The target was an integrase from Pseudomonadota.

Target sequence: MVLNEVFGLLKSIGAVRSESEFSKDWLGRSECYLRSLRFVGTEPSISTIAVCASKLQHYGKRMCATHEHEYLGKRFLSLAEQCHAYINSTAEQTWMASL

Starting nanobody, numbered sequentially: QLQLVESGGGLVQAGGSMRLSCAASRNIMDATMGWHRQAPGKQRELVAKILLTLTDYADSVKGRFTISRDNTKNTVYLQMNSLKVEDTAVYYCAAELTYGSPPYWGQGTQVTVSS

A model of the two together, with the target as the first chain:
């Protein structure tokens, strides 16, 4: 799942210290959001993925403006692309199922 | 609007330490925050900047200065150690909220390092 990869990256650079902090501060959800998804076996909402993608683009673009942080910036932008791919795939499954 | 207020400047002996603070009038968590300085007769130069957890420093201050941020207080700090006479300048806090837009500037705080 793309959110687990985003969490792992943010934790590795110290931007979040825990999954609870990631859920609350990065995603803007309850601190148990990711744990609840795993426990119930449900997928994240499209709006949650869209917020995540927007923040990844925000930081990624600014990081790519300097040579020292360009590598990390590209990783942020790549994860944002994965978030957008998830959104598109989920939307396709929705309208194709109604056919 | 965003207002930035610097504090903590003053007179210090060479080799000493000083901590500058920049209080923001609203949330700056997602902004690129920076410290610049301007010595008499020189152009304003970037000293340090912070974005998320990533920091960048001018070569002349690397290893001696540390930029940090307290998101709960909307405040950015510049810890200056091993100060040199060459560090004498007016120090300005800057905030870049929107990519490509001009930054917001504080009024500046004087730092004077005596030998």
């Amino acid at each position: 799942m793309v959110l687990n990869e985003v969490f792992g990256l943010l934790k590795s650079i110290g931007a979040v210290r825990s999954e609870s902090e990631f859920s609350k501060d990065w995603l803007g959800r309850s601190e148990c959001y990711l744990r609840s998804l795993r426990f119930v076996g449900t997928e994240p909402s499209i709006s949650t993925i869209a917020v995540c993608a927007s923040k990844l683009q925000h930081y990624g673009k600014r990081m790519c403006a300097t040579h020292e942080h360009e590598y990390l910036g590209k990783r942020f932008l790549s994860l944002a692309e994965q978030c957008h791919a998830y959104i598109n795939s989920t939307a396709e499954q929705t309208w194709m199922a109604s056919l | 609007q965003l207002q930035l207020v610097e504090s903590g400047g003053g007179l210090v002996q060479a080799g000493g330490s000083m901590r500058l603070s920049c209080a923001a009038s609203r949330n700056i968590m997602d902004a690129t925050m920076g410290w610049h300085r301007q010595a008499p007769g020189k152009q304003r130069e970037l000293v340090a900047k912070i974005l998320l957890t990533l920091t960048d420093y001018a070569d002349s201050v690397k290893g001696r200065f540390t930029i940090s941020r307290d998101n709960t207080k909307n405040t950015v700090y510049l810890q200056m150690n091993s100060l040199k006479v060459e560090d004498t300048a007016v120090y300005y806090c800057a905030a870049e909220l929107t990519y490509g837009s001009p930054p917001y500037w504080g009024q500046g705080t004087q730092v004077t390092v005596s030998s």

All structures and binding effects described here were predicted by computation, and none was measured experimentally.

The first candidate changed M to W at position 29, in the binder's CDR1, and came out behind in the prediction. M29 had only grazed target Y59, whereas W29 formed a backbone hydrogen bond to it. That added contact did not explain the loss, and the starting design remained the incumbent.

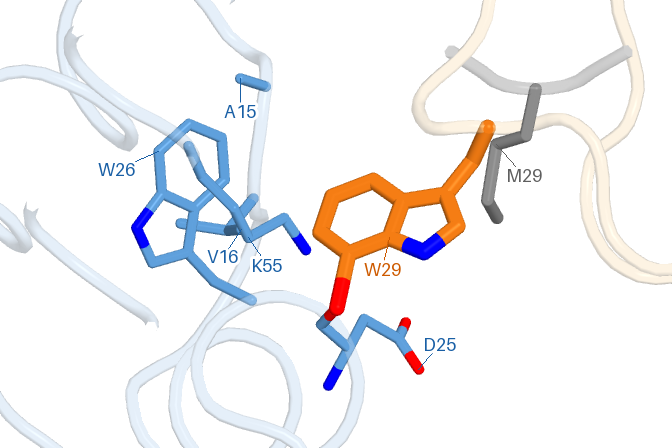
M to W at position 29, with the old side chain gray, the new one orange, and target A15, V16, D25, W26 and K55 blue. Each close-up shows one of several predicted models, with close polar atoms joined by dashes; a bond that most other predictions lack is treated as absent in the text.

Mutating L to Q at position 97, in CDR3, gave a predicted gain. Light contact with target H58 and R62 gave way to a backbone hydrogen bond to R62. Meanwhile, binder M29 gained a backbone hydrogen bond to target Y59, and binder D30 lost its bond to that residue. The benefit may have come from how the loops settled. This candidate became the incumbent.

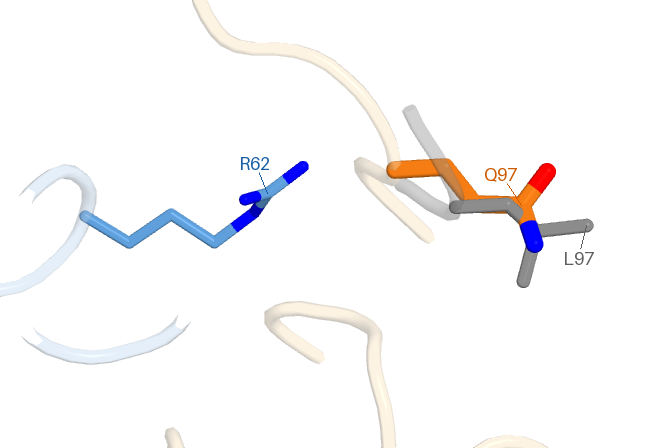
L to Q at position 97, beside target R62.

With D to T at position 56, in CDR2, the modelled interaction got stronger. D56 had hydrogen-bonded to target H69 but placed its negative charge near target E68. Threonine bonded to both, and binder T55 added a backbone hydrogen bond to target H69. A small neutral side chain probably relieved repulsion while preserving polar contact. The mutation was kept.

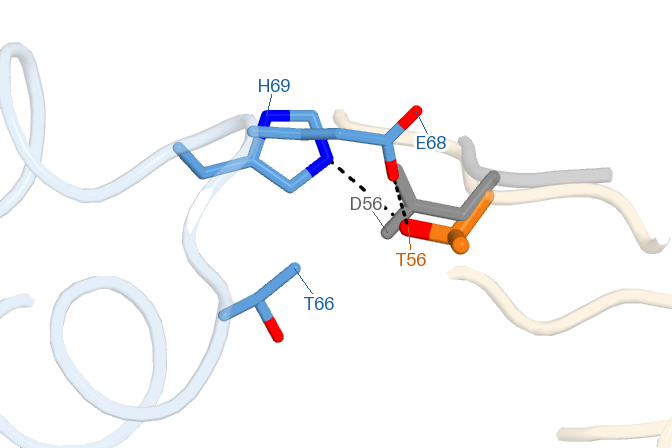
D to T at position 56, with target T66, E68 and H69.

Changing L to Y at position 51, in CDR2, produced a large predicted loss. Both side chains lay against target Y59, R62 and M63, but binder M29, D30 and T55 lost their backbone hydrogen bonds to target Y59, H58 and H69, respectively. Despite new contacts from binder D30 and T32, the larger ring apparently disturbed the fit. Leucine stayed.

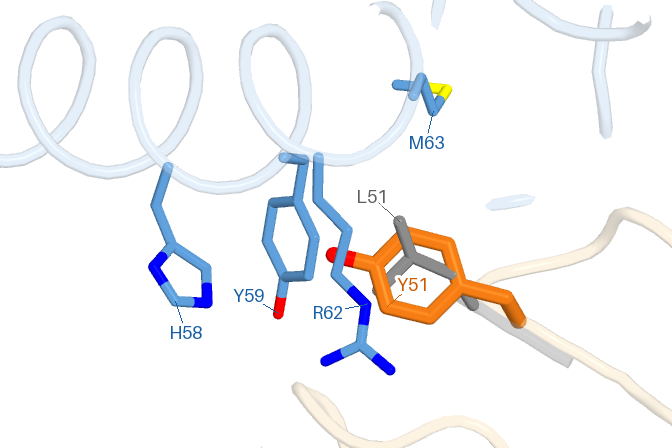
L to Y at position 51, among target H58, Y59, R62 and M63.

For T to E at position 98, in CDR3, the predicted effect was positive. Either residue merely brushed target R62, so direct contacts did not account for the gain, although longer-range attraction between glutamate and arginine was plausible. Binder E98 was carried forward.

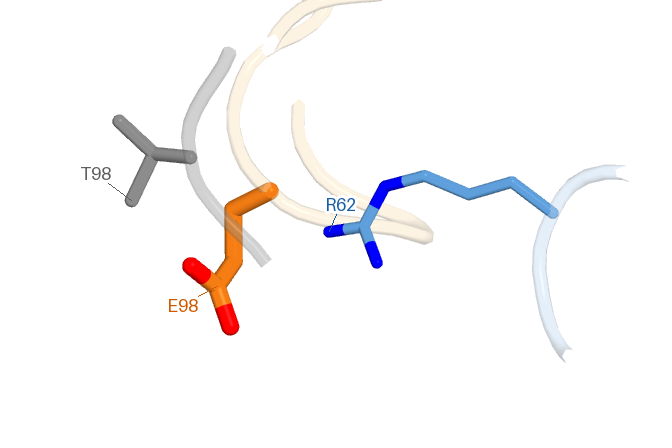
T to E at position 98, near target R62.

The next candidate, T to H at position 56, came out far behind in the prediction. In this incumbent, T56 only lightly touched target T66, E68 and H69. Histidine hydrogen-bonded to E68, but binder T55 lost its bond to target H69, and binder L52 its packing against target W26. The bulkier residue may have shifted CDR2, and it was not kept.

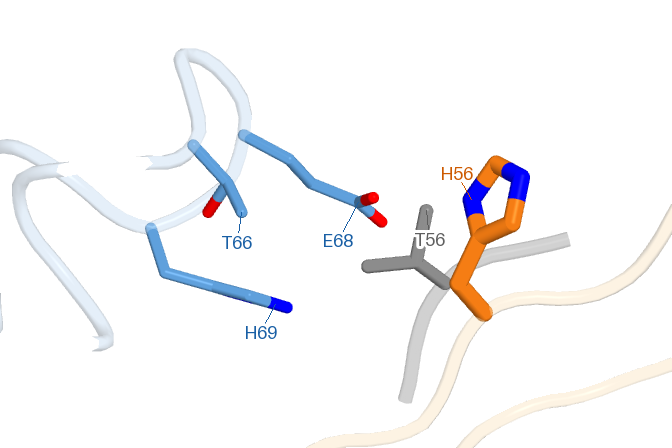
T to H at position 56, beside target T66, E68 and H69.

Mutating L to F at position 51 made the modelled interaction much weaker. Leucine had nestled against target Y59, R62 and M63, but the candidate could not be placed reliably, leaving its contacts unknown. As with tyrosine, an aromatic ring seemed to fit poorly, and the incumbent stood.

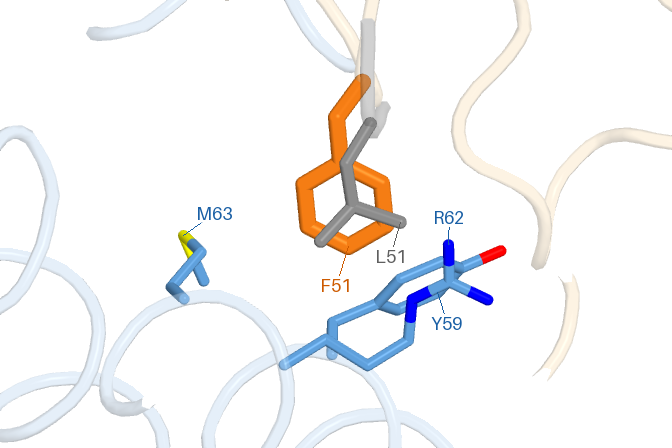
L to F at position 51, with target Y59, R62 and M63.

For T to F at position 53, in CDR2, the predicted effect was strongly negative. Threonine had hydrogen-bonded to the backbone of target I13 and rested against target A15. The candidate had no dependable binding geometry and was dropped. Phenylalanine's lack of a hydroxyl, its bulk or both could have been responsible.

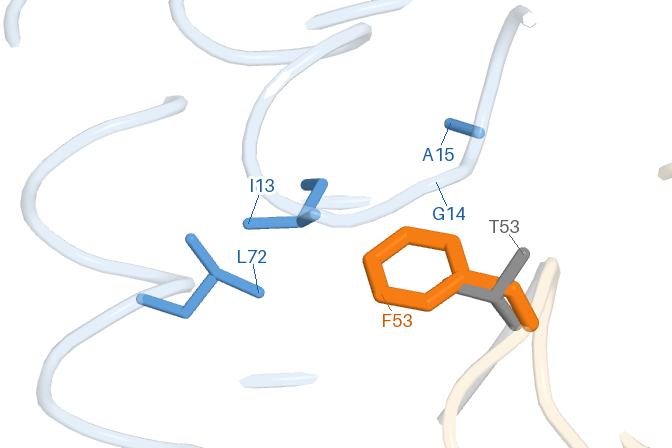
T to F at position 53, near target I13, G14, A15 and L72.

One candidate combined L to D at position 52, L to T at position 54 and T to S at position 56, for a large predicted loss. Binder L52 had packed against target A15, W26, Y59 and F76, and binder L54 against target M63, H69 and L72. No trustworthy complex emerged. Polar replacements probably suited this largely hydrophobic surface poorly, but no single mutation could be blamed, and all were discarded.

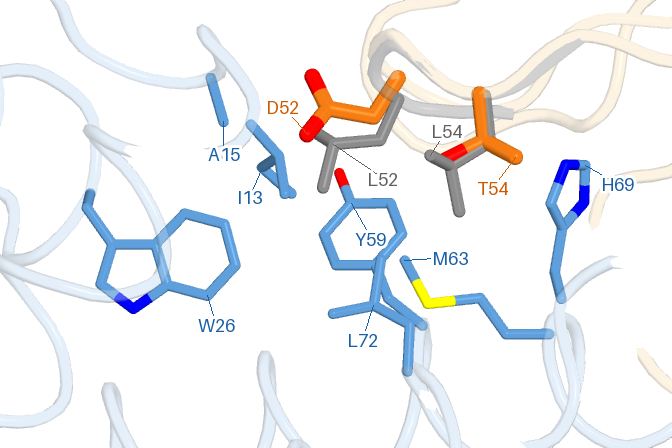
L to D at position 52 and L to T at position 54, overlaid on the earlier pose near target A15, W26, Y59, M63, H69 and L72.

With T to E at position 56, the modelled interaction got much weaker. Glutamate put a negative charge back beside target E68, presumably restoring the repulsion inferred for aspartate. Binder L52 also lost its packing with target W26, and binder T55 its backbone bond to target H69. Threonine was retained.

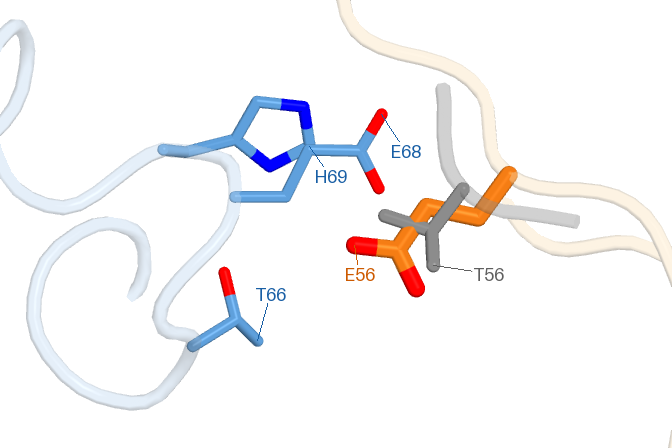
T to E at position 56, with target T66, E68 and H69.

The mutation L to Y at position 51, retried with binder E98 present, came out far behind in the prediction. Packing against target Y59, R62 and M63 persisted, but binder M29 and D30 again lost their backbone bonds to target Y59 and H58, and binder L52 slipped off target W26. The cost again seemed to fall on neighbouring contacts, and the incumbent was unchanged.

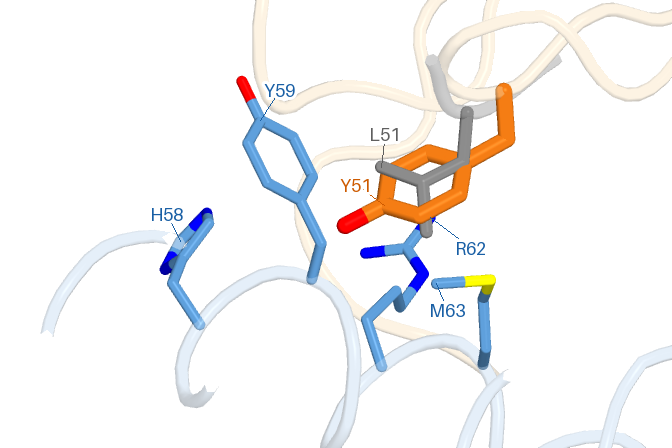
L to Y at position 51, beside target H58, Y59, R62 and M63.

Together, D to L at position 30, L to V at position 52 and L to I at position 54 had a strongly negative predicted effect. Binder D30 had made a backbone hydrogen bond to target H58, while the leucines covered the hydrophobic surface. The candidate could not be positioned with confidence and was set aside. Shape may have mattered as well as hydrophobicity in CDR2, though the change at position 30 could equally have been responsible.

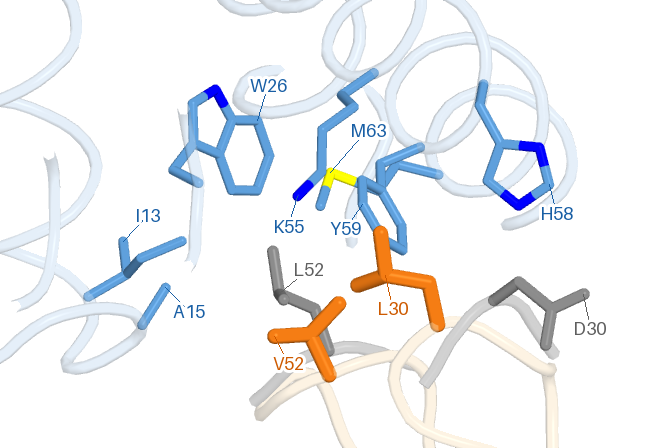
L to V at position 52 and D to L at position 30, overlaid on the earlier pose near target A15, W26, H58 and Y59.

Changing T to L at position 56 brought a large predicted loss. The nanobody adopted a different pose, with leucine against target F39 instead of near target T66, E68 and H69. A larger, nonpolar side chain probably suited that polar patch poorly, and the mutation was rejected.

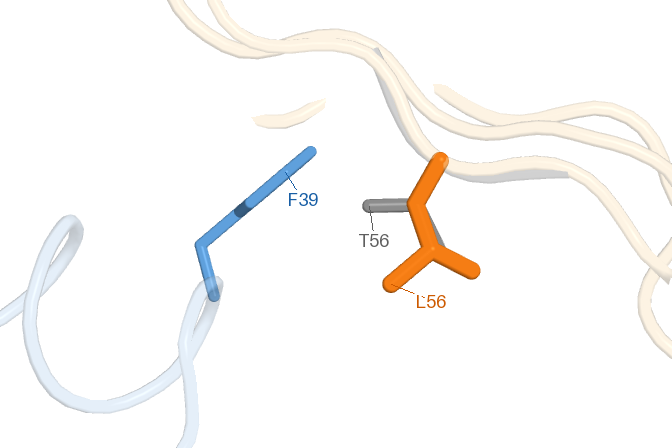
T to L at position 56, near target F39, with the old binder overlaid on the new pose.

The candidate with T to R at position 56 fell far behind in the prediction. Arginine could in principle have paired with target E68, but it too lay against target F39 in an altered pose. Opposite charge apparently could not make up for its length, and threonine stayed.

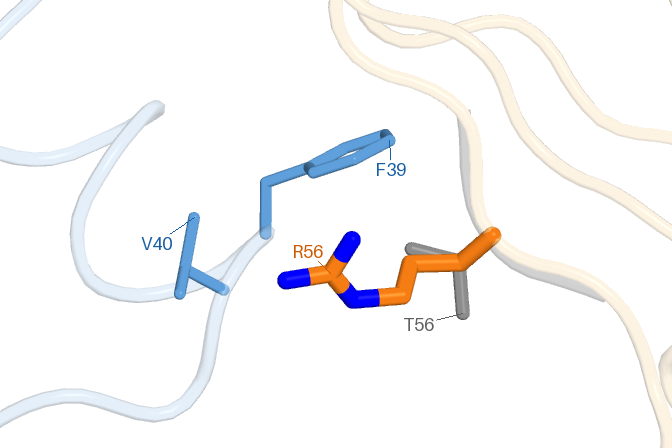
T to R at position 56, near target F39 and V40, with the old binder overlaid on the new pose.

Combining D to E at position 30, L to T at position 52 and L to H at position 54 made the modelled interaction much weaker. No reliable placement was found. Losing the leucines' hydrophobic packing was a likely cause, although the individual effects could not be separated. None was carried forward.

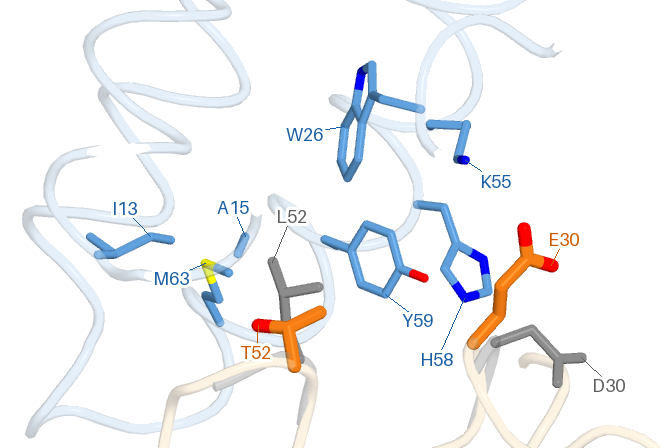
D to E at position 30 and L to T at position 52, overlaid on the earlier pose near target A15, W26, H58 and Y59.

Mutating Q to N at position 97 left the prediction essentially level. With the shorter amide, this position lost its backbone bond to target R62 and made no persistent contact, while binder E98 formed a salt bridge with that arginine. These changes may have offset each other, and the incumbent remained.

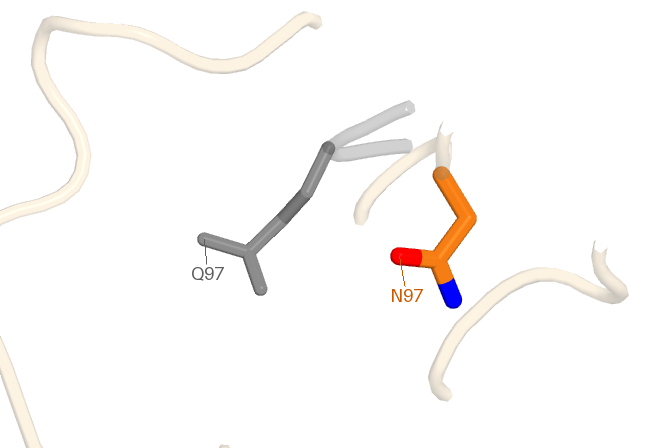
Q to N at position 97, with the old binder overlaid on the new pose and no target residue close enough to draw.

A candidate with Q to L at position 97, Y to L at position 99 and P to Y at position 103, all in CDR3, came out ahead in the prediction. The restored L97 kept the backbone bond to target R62, which therefore did not require glutamine. Binder Y99 had rested on target A65, whereas L99 packed against target K61 and R62, perhaps along their aliphatic stems. Position 103 made no lasting contact before or after. No mutation could be credited alone, and all three entered the incumbent.

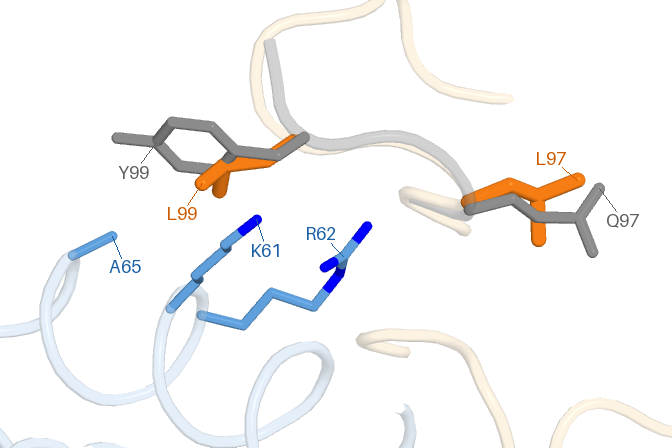
Y to L at position 99 and Q to L at position 97, with target K61, R62 and A65.

On this background, L to F at position 51 gave a large predicted loss. Phenylalanine kept leucine's packing against target Y59, R62 and M63, and binder D30 gained a hydrogen bond to target Y59. However, binder K49 and T55 lost their bonds to target T66 and H69, respectively, again suggesting that a ring displaced its neighbours. Leucine was retained.

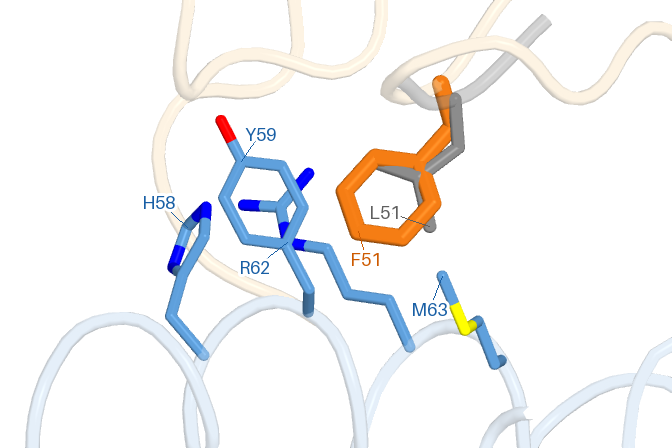
L to F at position 51, among target H58, Y59, R62 and M63.

The best design overall carried D to T at position 56, T to E at position 98, Y to L at position 99 and P to Y at position 103. It came out far ahead of the start in the prediction, with a confidently modelled interface.

Final sequence: QLQLVESGGGLVQAGGSMRLSCAASRNIMDATMGWHRQAPGKQRELVAKILLTLTTYADSVKGRFTISRDNTKNTVYLQMNSLKVEDTAVYYCAAELELGSPYYWGQGTQVTVSS

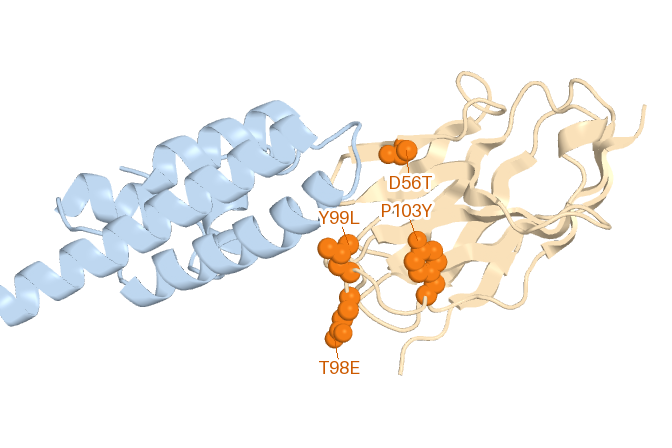
The whole final complex, with the target pale blue, the binder pale orange, and side chains that differ from the start as orange spheres.

The predictions favored a binder centred on CDR2, with L51 against target Y59, R62 and M63, L52 against target A15, W26, Y59 and F76, and L54 against target M63, H69 and L72. Binder positions 52 and 54 were changed only in combination, so their individual needs were less certain. Around this hydrophobic core, the preference was for small, neutral hydrogen-bonding residues: binder T53 at the backbone of target I13, and binder T56 beside target E68 and H69.

Backbone hydrogen bonds from binder M29, D30, T55 and L97 supported the interface, as did the bond from binder K49 to target T66. In CDR3, the predictions favored glutamate at position 98 and, as part of a combined change, leucine at position 99 against target K61 and R62. They disfavored tryptophan at binder position 29, aromatic rings at positions 51 and 53, acidic or larger residues at position 56, and joint replacement of the leucines at positions 52 and 54.